# Side-chain changes in a minibinder against a bacterial DUF4160 protein

The starting design is a 79-residue helical minibinder that sits against a bacterial DUF4160 domain-containing protein, mainly through its first and third helices.

Target sequence: MPFELKIPPPWRSQGWKVKVRDRERVEPPHVTILHKTTAWRLELRGGEFLDREPDPGRVPHQVIDWVRQNIEVFRSNWDRMYPENPLASRRPDCEDDESQEK

Starting binder sequence: SNEEEKEIREFAEEKKEDALEDEEVKKNPKEYIKALEDVIKDLDVDEEEEDEGLSEEEKKKKGYKKAAKEAIEYVKANS

Here is the predicted structure of the unmutated complex.
């Protein structure tokens, strides 16, 4: 089941949706911003757009801000939905943590 | 093209669910219809043209256009 946090008015009645999808490729962790038939991916570690196309500039800054303000909700749901690829995995950010293994 | 059909079906089911269950949509049905009409306008494809003359992208647009029109009817019927 995909997770959706319903974006507030006026964006919701204009067709904006934000979801953690359950059928995506799992890398990197991301949330999907949807409008009409267009989808943008915003990665959950840094809160930045993954793709240049479609142009992130087409997303209203208020929608982007709302997603970022609620990013912990999306992060928690990503970890629940993708337990084999959780955000708490430190592989991308912790190249030299090998010293913790004995 | 099973994946494209599935994507279009999911779009159609989402819009039907919005029309039936989303309180913001139910309070503002005309605004939601307008948003769906914008989808139709943005999907610039000739619906009367045979699929044989259409690219895969154009076939996808045609399917989305049909789904958006059906969603408008759900909103009207439940408003």
């Amino acid at each position: 089941m995909p997770f959706e946090l319903k974006i507030p008015p006026p964006w919701r009645s204009q067709g904006w949706k934000v979801k953690v999808r359950d059928r995506e490729r799992v890398e990197p962790p991301h949330v999907t911003i949807l409008h009409k038939t267009t989808a943008w991916r915003l990665e959950l570690r840094g809160g930045e757009f993954l793709d240049r196309e479609p142009d992130p500039g087409r997303v209203p800054h208020q929608v982007i801000d709302w997603v970022r303000q609620n990013i912990e909700v999306f992060r928690s749901n990503w970890d629940r939905m993708y337990p084999e690829n959780p955000l708490a995995s430190r592989r991308p950010d912790c190249e030299d943590d090998e010293s913790q293994e004995k | 093209s099973n994946e494209e059909e599935k994507e279009i079906r999911e779009f159609a089911e989402e819009k039907k669910e919005d029309a039936l269950e989303d309180e913001e949509v139910k309070k503002n049905p005309k605004e939601y219809i307008k948003a769906l009409e914008d989808v139709i306008k943005d999907l610039d494809v000739d619906e009367e043209e045979e699929d044989e003359g259409l690219s895969e992208e154009e076939k996808k647009k045609k399917g989305y256009k049909k789904a958006a029109k059906e969603a408008i009817e759900y909103v009207k019927a439940n408003s």

Every structure and binding outcome described here is computed, not measured.

On binder helix 1, Glu10, Glu14 and Asp18 form salt bridges with target Arg23, Lys19 and Lys17, respectively. Binder Asp22, in the following loop, pairs with target Arg12, and binder Glu24 of helix 2 rests against the same residue. Helix 3 runs past the target's Ser13 to Gly15 segment and reaches its Lys36, while binder Tyr64 of helix 4 lies on target Thr37.

All changes are in the binder. Each mutant is built from and compared with the reference, the best design up to that point.

## F11Y and A35L

Binder Phe11 in helix 1 only grazes target Lys36 and Thr37, and binder Ala35 in helix 3 rests on target Gln14. Think of F11Y with A35L as a predicted upgrade to binding; this mutant becomes the reference.

Tyr11 settles on target Thr37, and Leu35 covers target Gly15 as well as Gln14. The pose shifts: binder Glu10 gains a salt bridge to target Arg21 and binder Glu13 to target Arg23, while binder Glu14 leaves target Lys17 and Lys19. Fuller packing may explain the gain, but this pair alone cannot assign the credit.

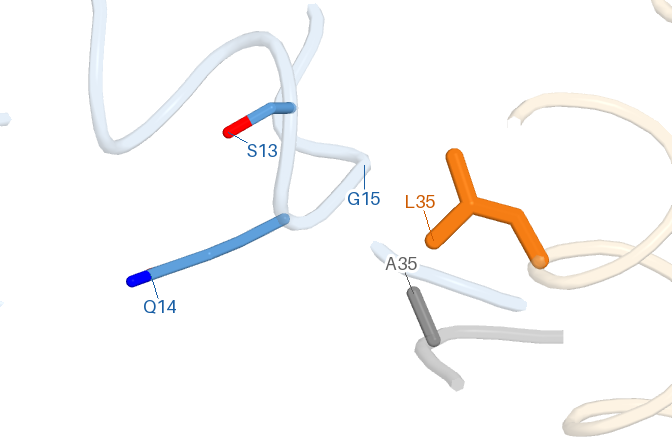
A35L beside target Ser13, Gln14 and Gly15, with the old side chain gray, the new one orange and target residues blue. Only one of the repeated predictions is pictured each time, with dashes for its possible hydrogen bonds; a bond that most other predictions lack is treated as absent in the text.

## E10D

Binder Glu10 in helix 1 pairs with target Arg21 but also lies near the like-charged target Glu24. With E10D in place, predicted binding stays about level, and the reference is unchanged.

The shorter Asp10 merely brushes target Arg23. Losing an attraction and a repulsion together may leave little net effect.

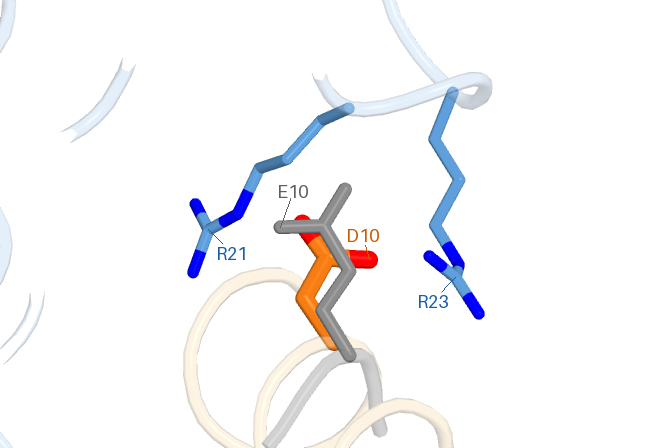
E10D with target Arg21 and Arg23.

## L35D

Binder Leu35 lies against target Gln14 and Gly15. Computed scoring of L35D places it far below the reference.

The mutant has no reliable pose. Glycine exposes the target's backbone here, and an aspartate pressed against it would probably give up water without gaining a charged partner.

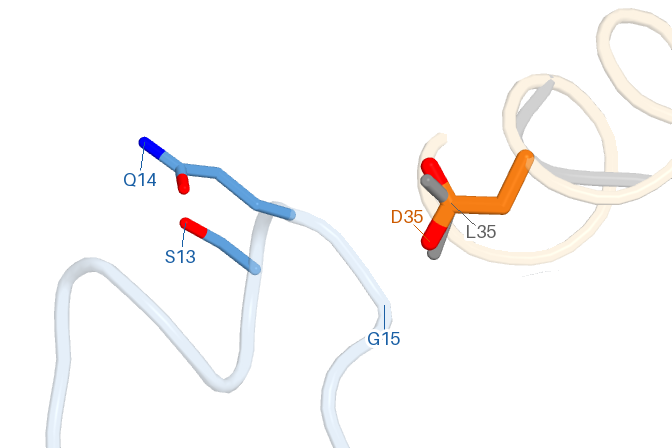
L35D, overlaid on the earlier pose, with target Ser13, Gln14 and Gly15.

## V39D

Binder Val39 in helix 3 touches target Lys36. Think of V39D as an upgrade to modelled binding, and the change is carried forward.

Asp39 still rests on the lysine, with no salt bridge in this model, although a negative charge beside it is plausibly favorable. Elsewhere, binder Glu7 gains a salt bridge to target Arg21, and binder Glu10 is no longer close to target Glu24.

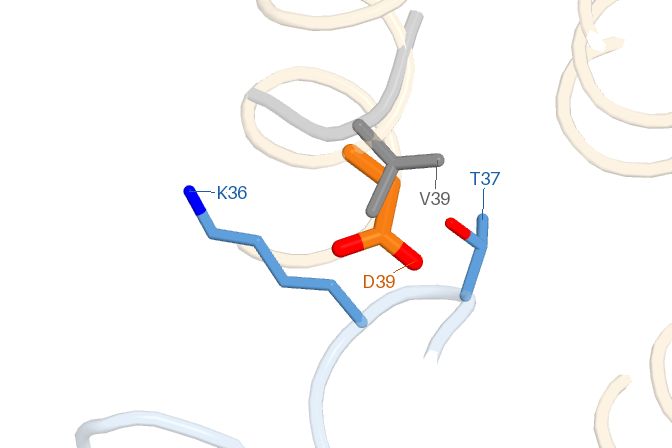
V39D with target Lys36 and Thr37.

## D39S

Binder Asp39, now part of the reference, sits against target Lys36. With D39S in place, predicted binding falls, so aspartate stays.

Ser39 keeps that contact. Since both valine and serine touch the lysine yet fare worse than aspartate, the advantage probably lies in the charge.

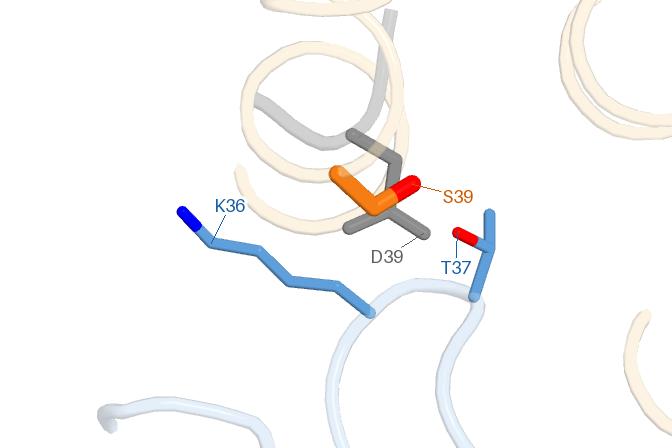
D39S with target Lys36 and Thr37.

## E24I

Binder Glu24 in helix 2 leans on target Lys6 and forms a salt bridge with target Arg12. Scoring of E24I puts its predicted binding far below the reference.

Ile24 touches both target residues but cannot pair with a charge. Its short, branched side chain may be a poor substitute in this polar setting.

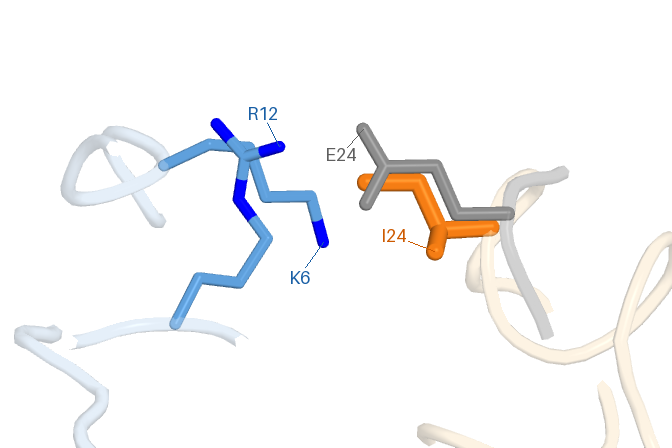
E24I with target Lys6 and Arg12.

## E7R and E24A

Binder Glu7 in helix 1 pairs with target Arg21, and binder Glu24 with target Arg12. Think of E7R with E24A as a large downgrade to expected binding.

Neither new residue holds a steady contact. Binder Asp22 also loses its salt bridge to target Lys6, and binder Leu35 leaves target Gly15. Removing acids from both ends of the interface probably loosens it, though their shares cannot be separated.

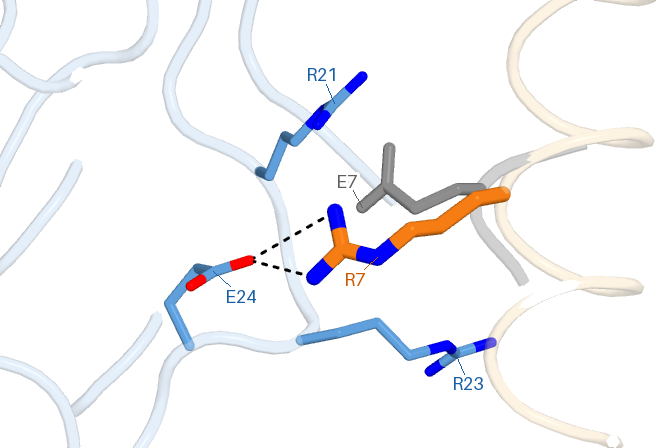
E7R, with the old binder overlaid on the new pose, near target Arg21, Arg23 and Glu24.

## E24F

This change again replaces binder Glu24, the neighbor of target Lys6 and Arg12. With E24F in place, computed binding stays roughly level, and the reference keeps glutamate.

Phe24 lies against target Arg12 and Ser13, and binder Asp38 gains a backbone hydrogen bond with target Lys36. The salt bridge at position 24 therefore appears replaceable. A flat ring against arginine may compensate in a way that isoleucine cannot.

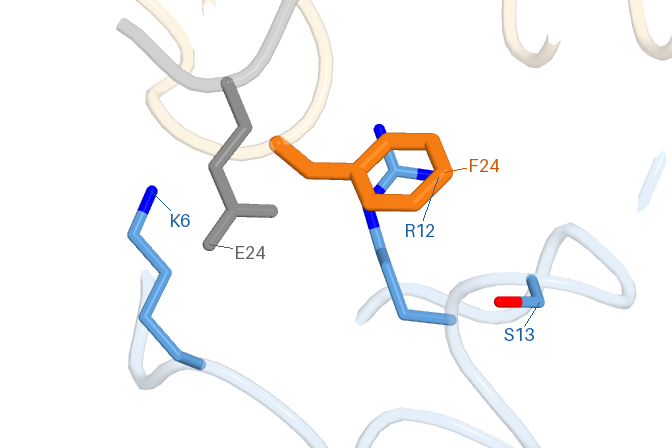
E24F with target Lys6, Arg12 and Ser13.

## E10P

In the current reference, binder Glu10 rests on target Arg21 and pairs with target Arg23. Computed scoring of E10P places it below the reference.

Pro10 hardly reaches target Arg21, and binder Glu7 loses its salt bridge to that residue. Aspartate was tolerated here with little contact, so the likelier causes are proline's distortion of helix 1 or the missing charge.

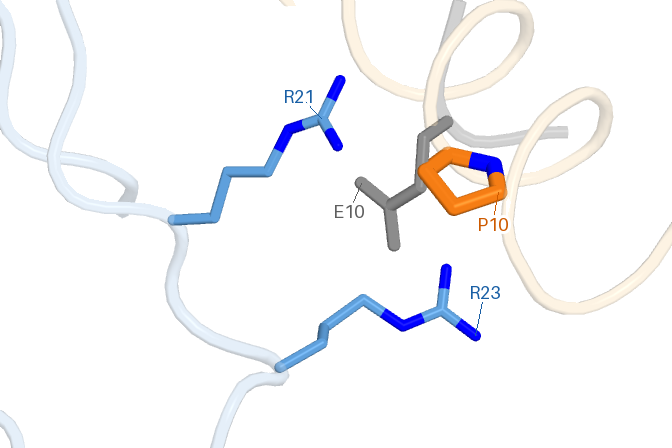
E10P with target Arg21 and Arg23.

## E7D and D39M

Binder Glu7 is paired with target Arg21, while binder Asp39 lies on target Lys36. Think of E7D with D39M as a major predicted downgrade.

No dependable pose emerges. A shorter acid may fail to reach the arginine, and methionine removes the charge beside the lysine, but either change could be responsible.

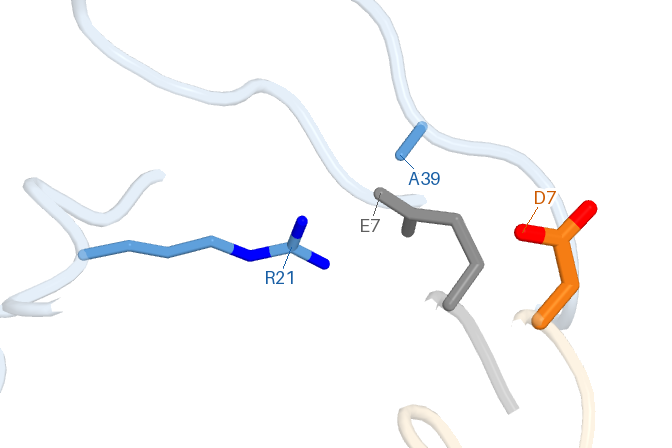
E7D with target Arg21 and Ala39.

## E31N and D39Y

Both positions are in binder helix 3, where Glu31 skims target Ser13 and Asp39 contacts target Lys36. With E31N and D39Y in place, predicted binding falls steeply.

The model cannot place this binder with confidence. The result fits a preference for a small acid at position 39, although the effect of Asn31 is not isolated.

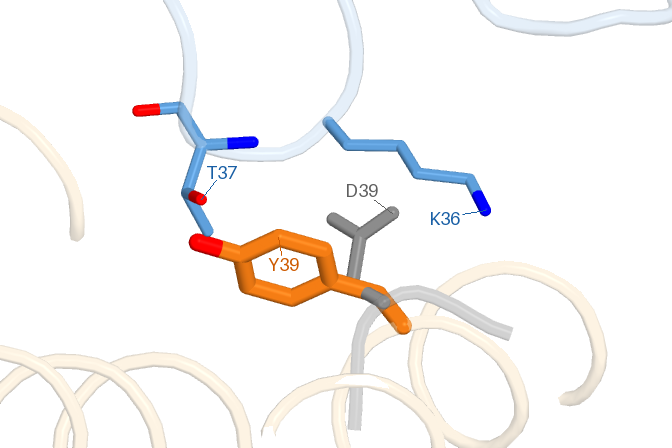
D39Y, overlaid on the earlier pose, with target Lys36 and Thr37.

## D42K and Y64F

Binder Asp42 in helix 3 forms a salt bridge with target Lys36, and binder Tyr64 lies on target Thr37. Scoring of D42K with Y64F puts modelled binding below the reference.

Phe64 preserves the threonine contact, whereas Lys42 finds no stable partner. Binder Glu14 gains a salt bridge to target Lys19, and binder Glu7 loses its own to target Arg21. The charge reversal is the more obvious suspect, but the missing hydroxyl may also matter.

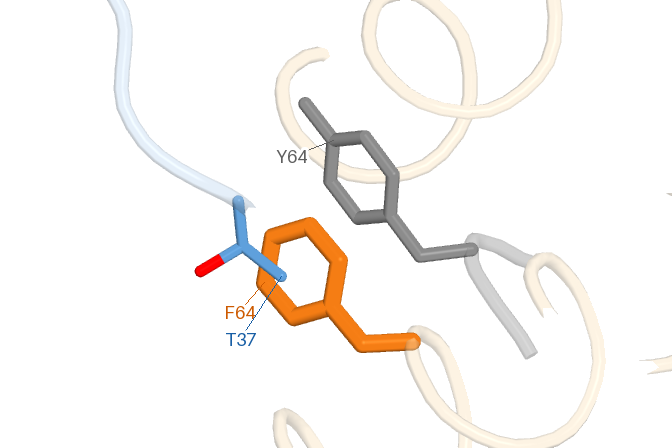
Y64F with target Thr37.

## D18N

Binder Asp18 in helix 1 pairs with target Lys17 and Lys19 and sits near the like-charged target Glu4. Think of D18N as a severe downgrade to predicted binding.

The pose becomes uncertain. Asparagine is nearly the same shape as aspartate, which suggests that attraction to the lysines is essential and outweighs repulsion from the glutamate.

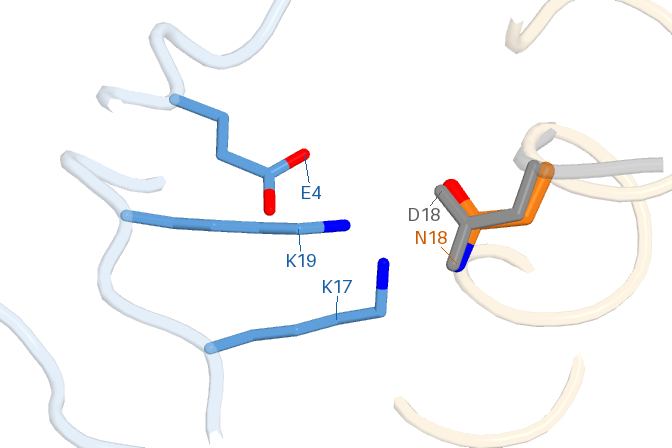
D18N, overlaid on the earlier pose, with target Glu4, Lys17 and Lys19.

## E17K

Binder Glu17 in helix 1 makes only glancing contact with target Pro2. With E17K in place, expected binding drops sharply.

No convincing pose is found, which so slight a contact does not explain. An added positive charge may disturb the acidic helix or its approach to the basic target surface.

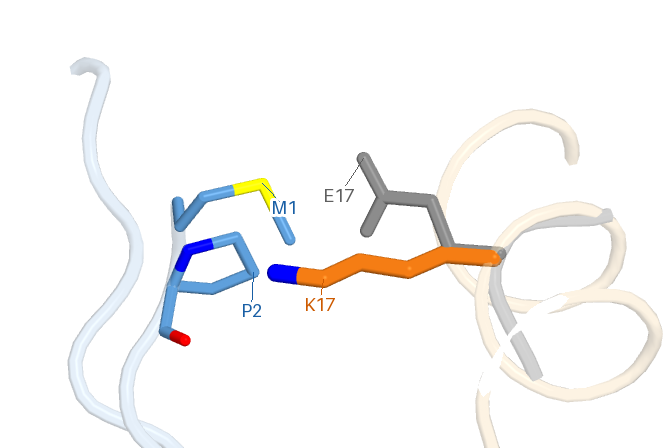
E17K, overlaid on the earlier pose, with target Met1 and Pro2.

## Y11F

This change restores the original phenylalanine where binder Tyr11 rests on target Thr37. Computed scoring of Y11F places it far below the reference.

The mutant lacks a well-defined pose. Because only a hydroxyl is removed, that group appears important in this background, although no hydrogen bond to the target is identified for it.

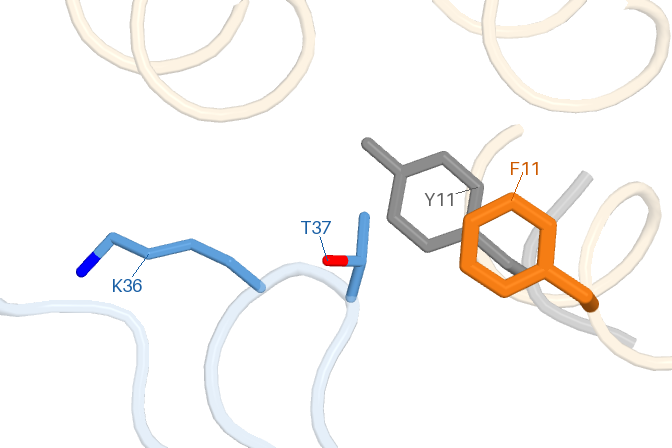
Y11F with target Lys36 and Thr37.

## E14D

Binder Glu14 in helix 1 forms a salt bridge with target Arg21 in the reference. Think of E14D as a large upgrade to predicted binding; the mutant becomes the new reference.

Asp14 lies against target Lys17 and pairs with both Lys17 and Lys19, while binder Asp18 gives up target Lys19. Binder Lys6 gains a salt bridge to target Glu24, and binder Asp38 a backbone hydrogen bond with target Lys36. The shorter acid seems to fit the strand lysines better, which may help seat the rest of the interface.

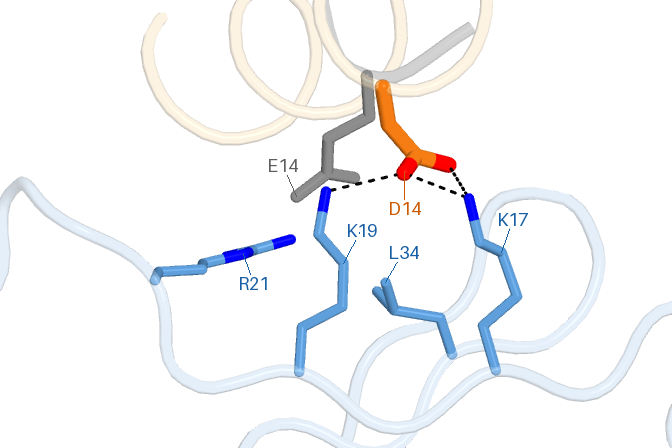
E14D with target Lys17, Lys19, Arg21 and Leu34.

## E24R

Binder Glu24 remains paired with target Arg12. With E24R in place, modelled binding falls, and glutamate is retained.

Arg24 lies against the target arginine, bringing like charges together, and binder Asp38 and Asp42 lose their respective hydrogen bond and salt bridge to target Lys36. Repulsion is the likely cost, perhaps softened by the flat end of arginine, which can stack much as a ring does.

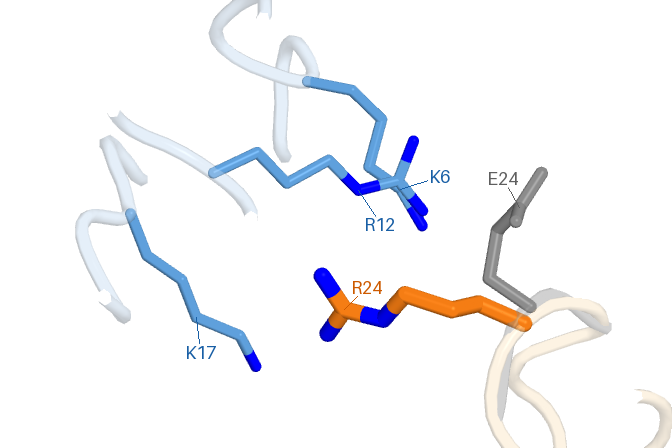
E24R with target Lys6, Arg12 and Lys17.

## E7W

Binder Glu7 still forms its salt bridge with target Arg21. Scoring of E7W puts predicted binding far below the reference.

Trp7 rests on target Ala39 instead, and binder Glu10 pairs with the arginine. The hydrogen bond and salt bridge from binder Asp38 and Asp42 to target Lys36 again disappear. The bulky ring may nudge the binder out of position, with too little new packing to compensate.

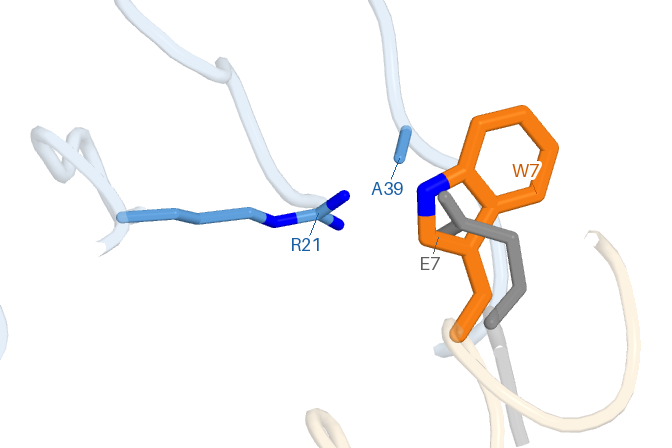
E7W with target Arg21 and Ala39.

## The final design

The best design carries F11Y, E14D, A35L and V39D. Its predicted binding is far better than that of the start, and its interface is modelled with confidence.

Final binder sequence: SNEEEKEIREYAEDKKEDALEDEEVKKNPKEYIKLLEDDIKDLDVDEEEEDEGLSEEEKKKKGYKKAAKEAIEYVKANS

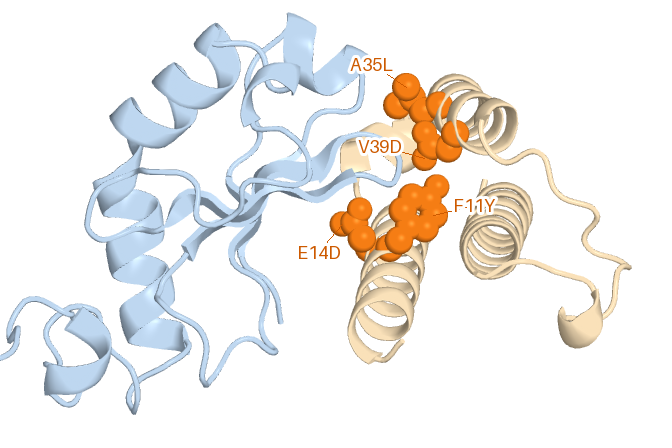
The whole final complex, with the target pale blue, the binder pale orange and side chains that differ from the start as orange spheres.

## What this target wants from a binder

The predictions favor an acidic helix 1 facing the target's basic side chains. Aspartates at binder positions 14 and 18 serve target Lys17 and Lys19, and Glu7 serves target Arg21. Binder Glu10 and Glu13 meet target Arg23, with aspartate tolerated at position 10 in an earlier background. On helix 3, binder Asp38, Asp39 and Asp42 all pair with target Lys36 in the final model, and the evidence for an acid is clearest at position 39.

Among the uncharged contacts, the models favor tyrosine at binder position 11 against target Thr37, where binder Tyr64 also rests, and leucine over aspartate at position 35 against target Gly15. Binder position 24 accepts glutamate or phenylalanine beside target Arg12, but fares worse with isoleucine or arginine.

The predictions argue against neutralizing binder Asp18 or Asp39, and against proline at position 10, tryptophan at position 7 or lysine at position 17. Even conservative changes deserve checking, since one methylene at position 14 or one hydroxyl at position 11 makes a large difference to computed binding.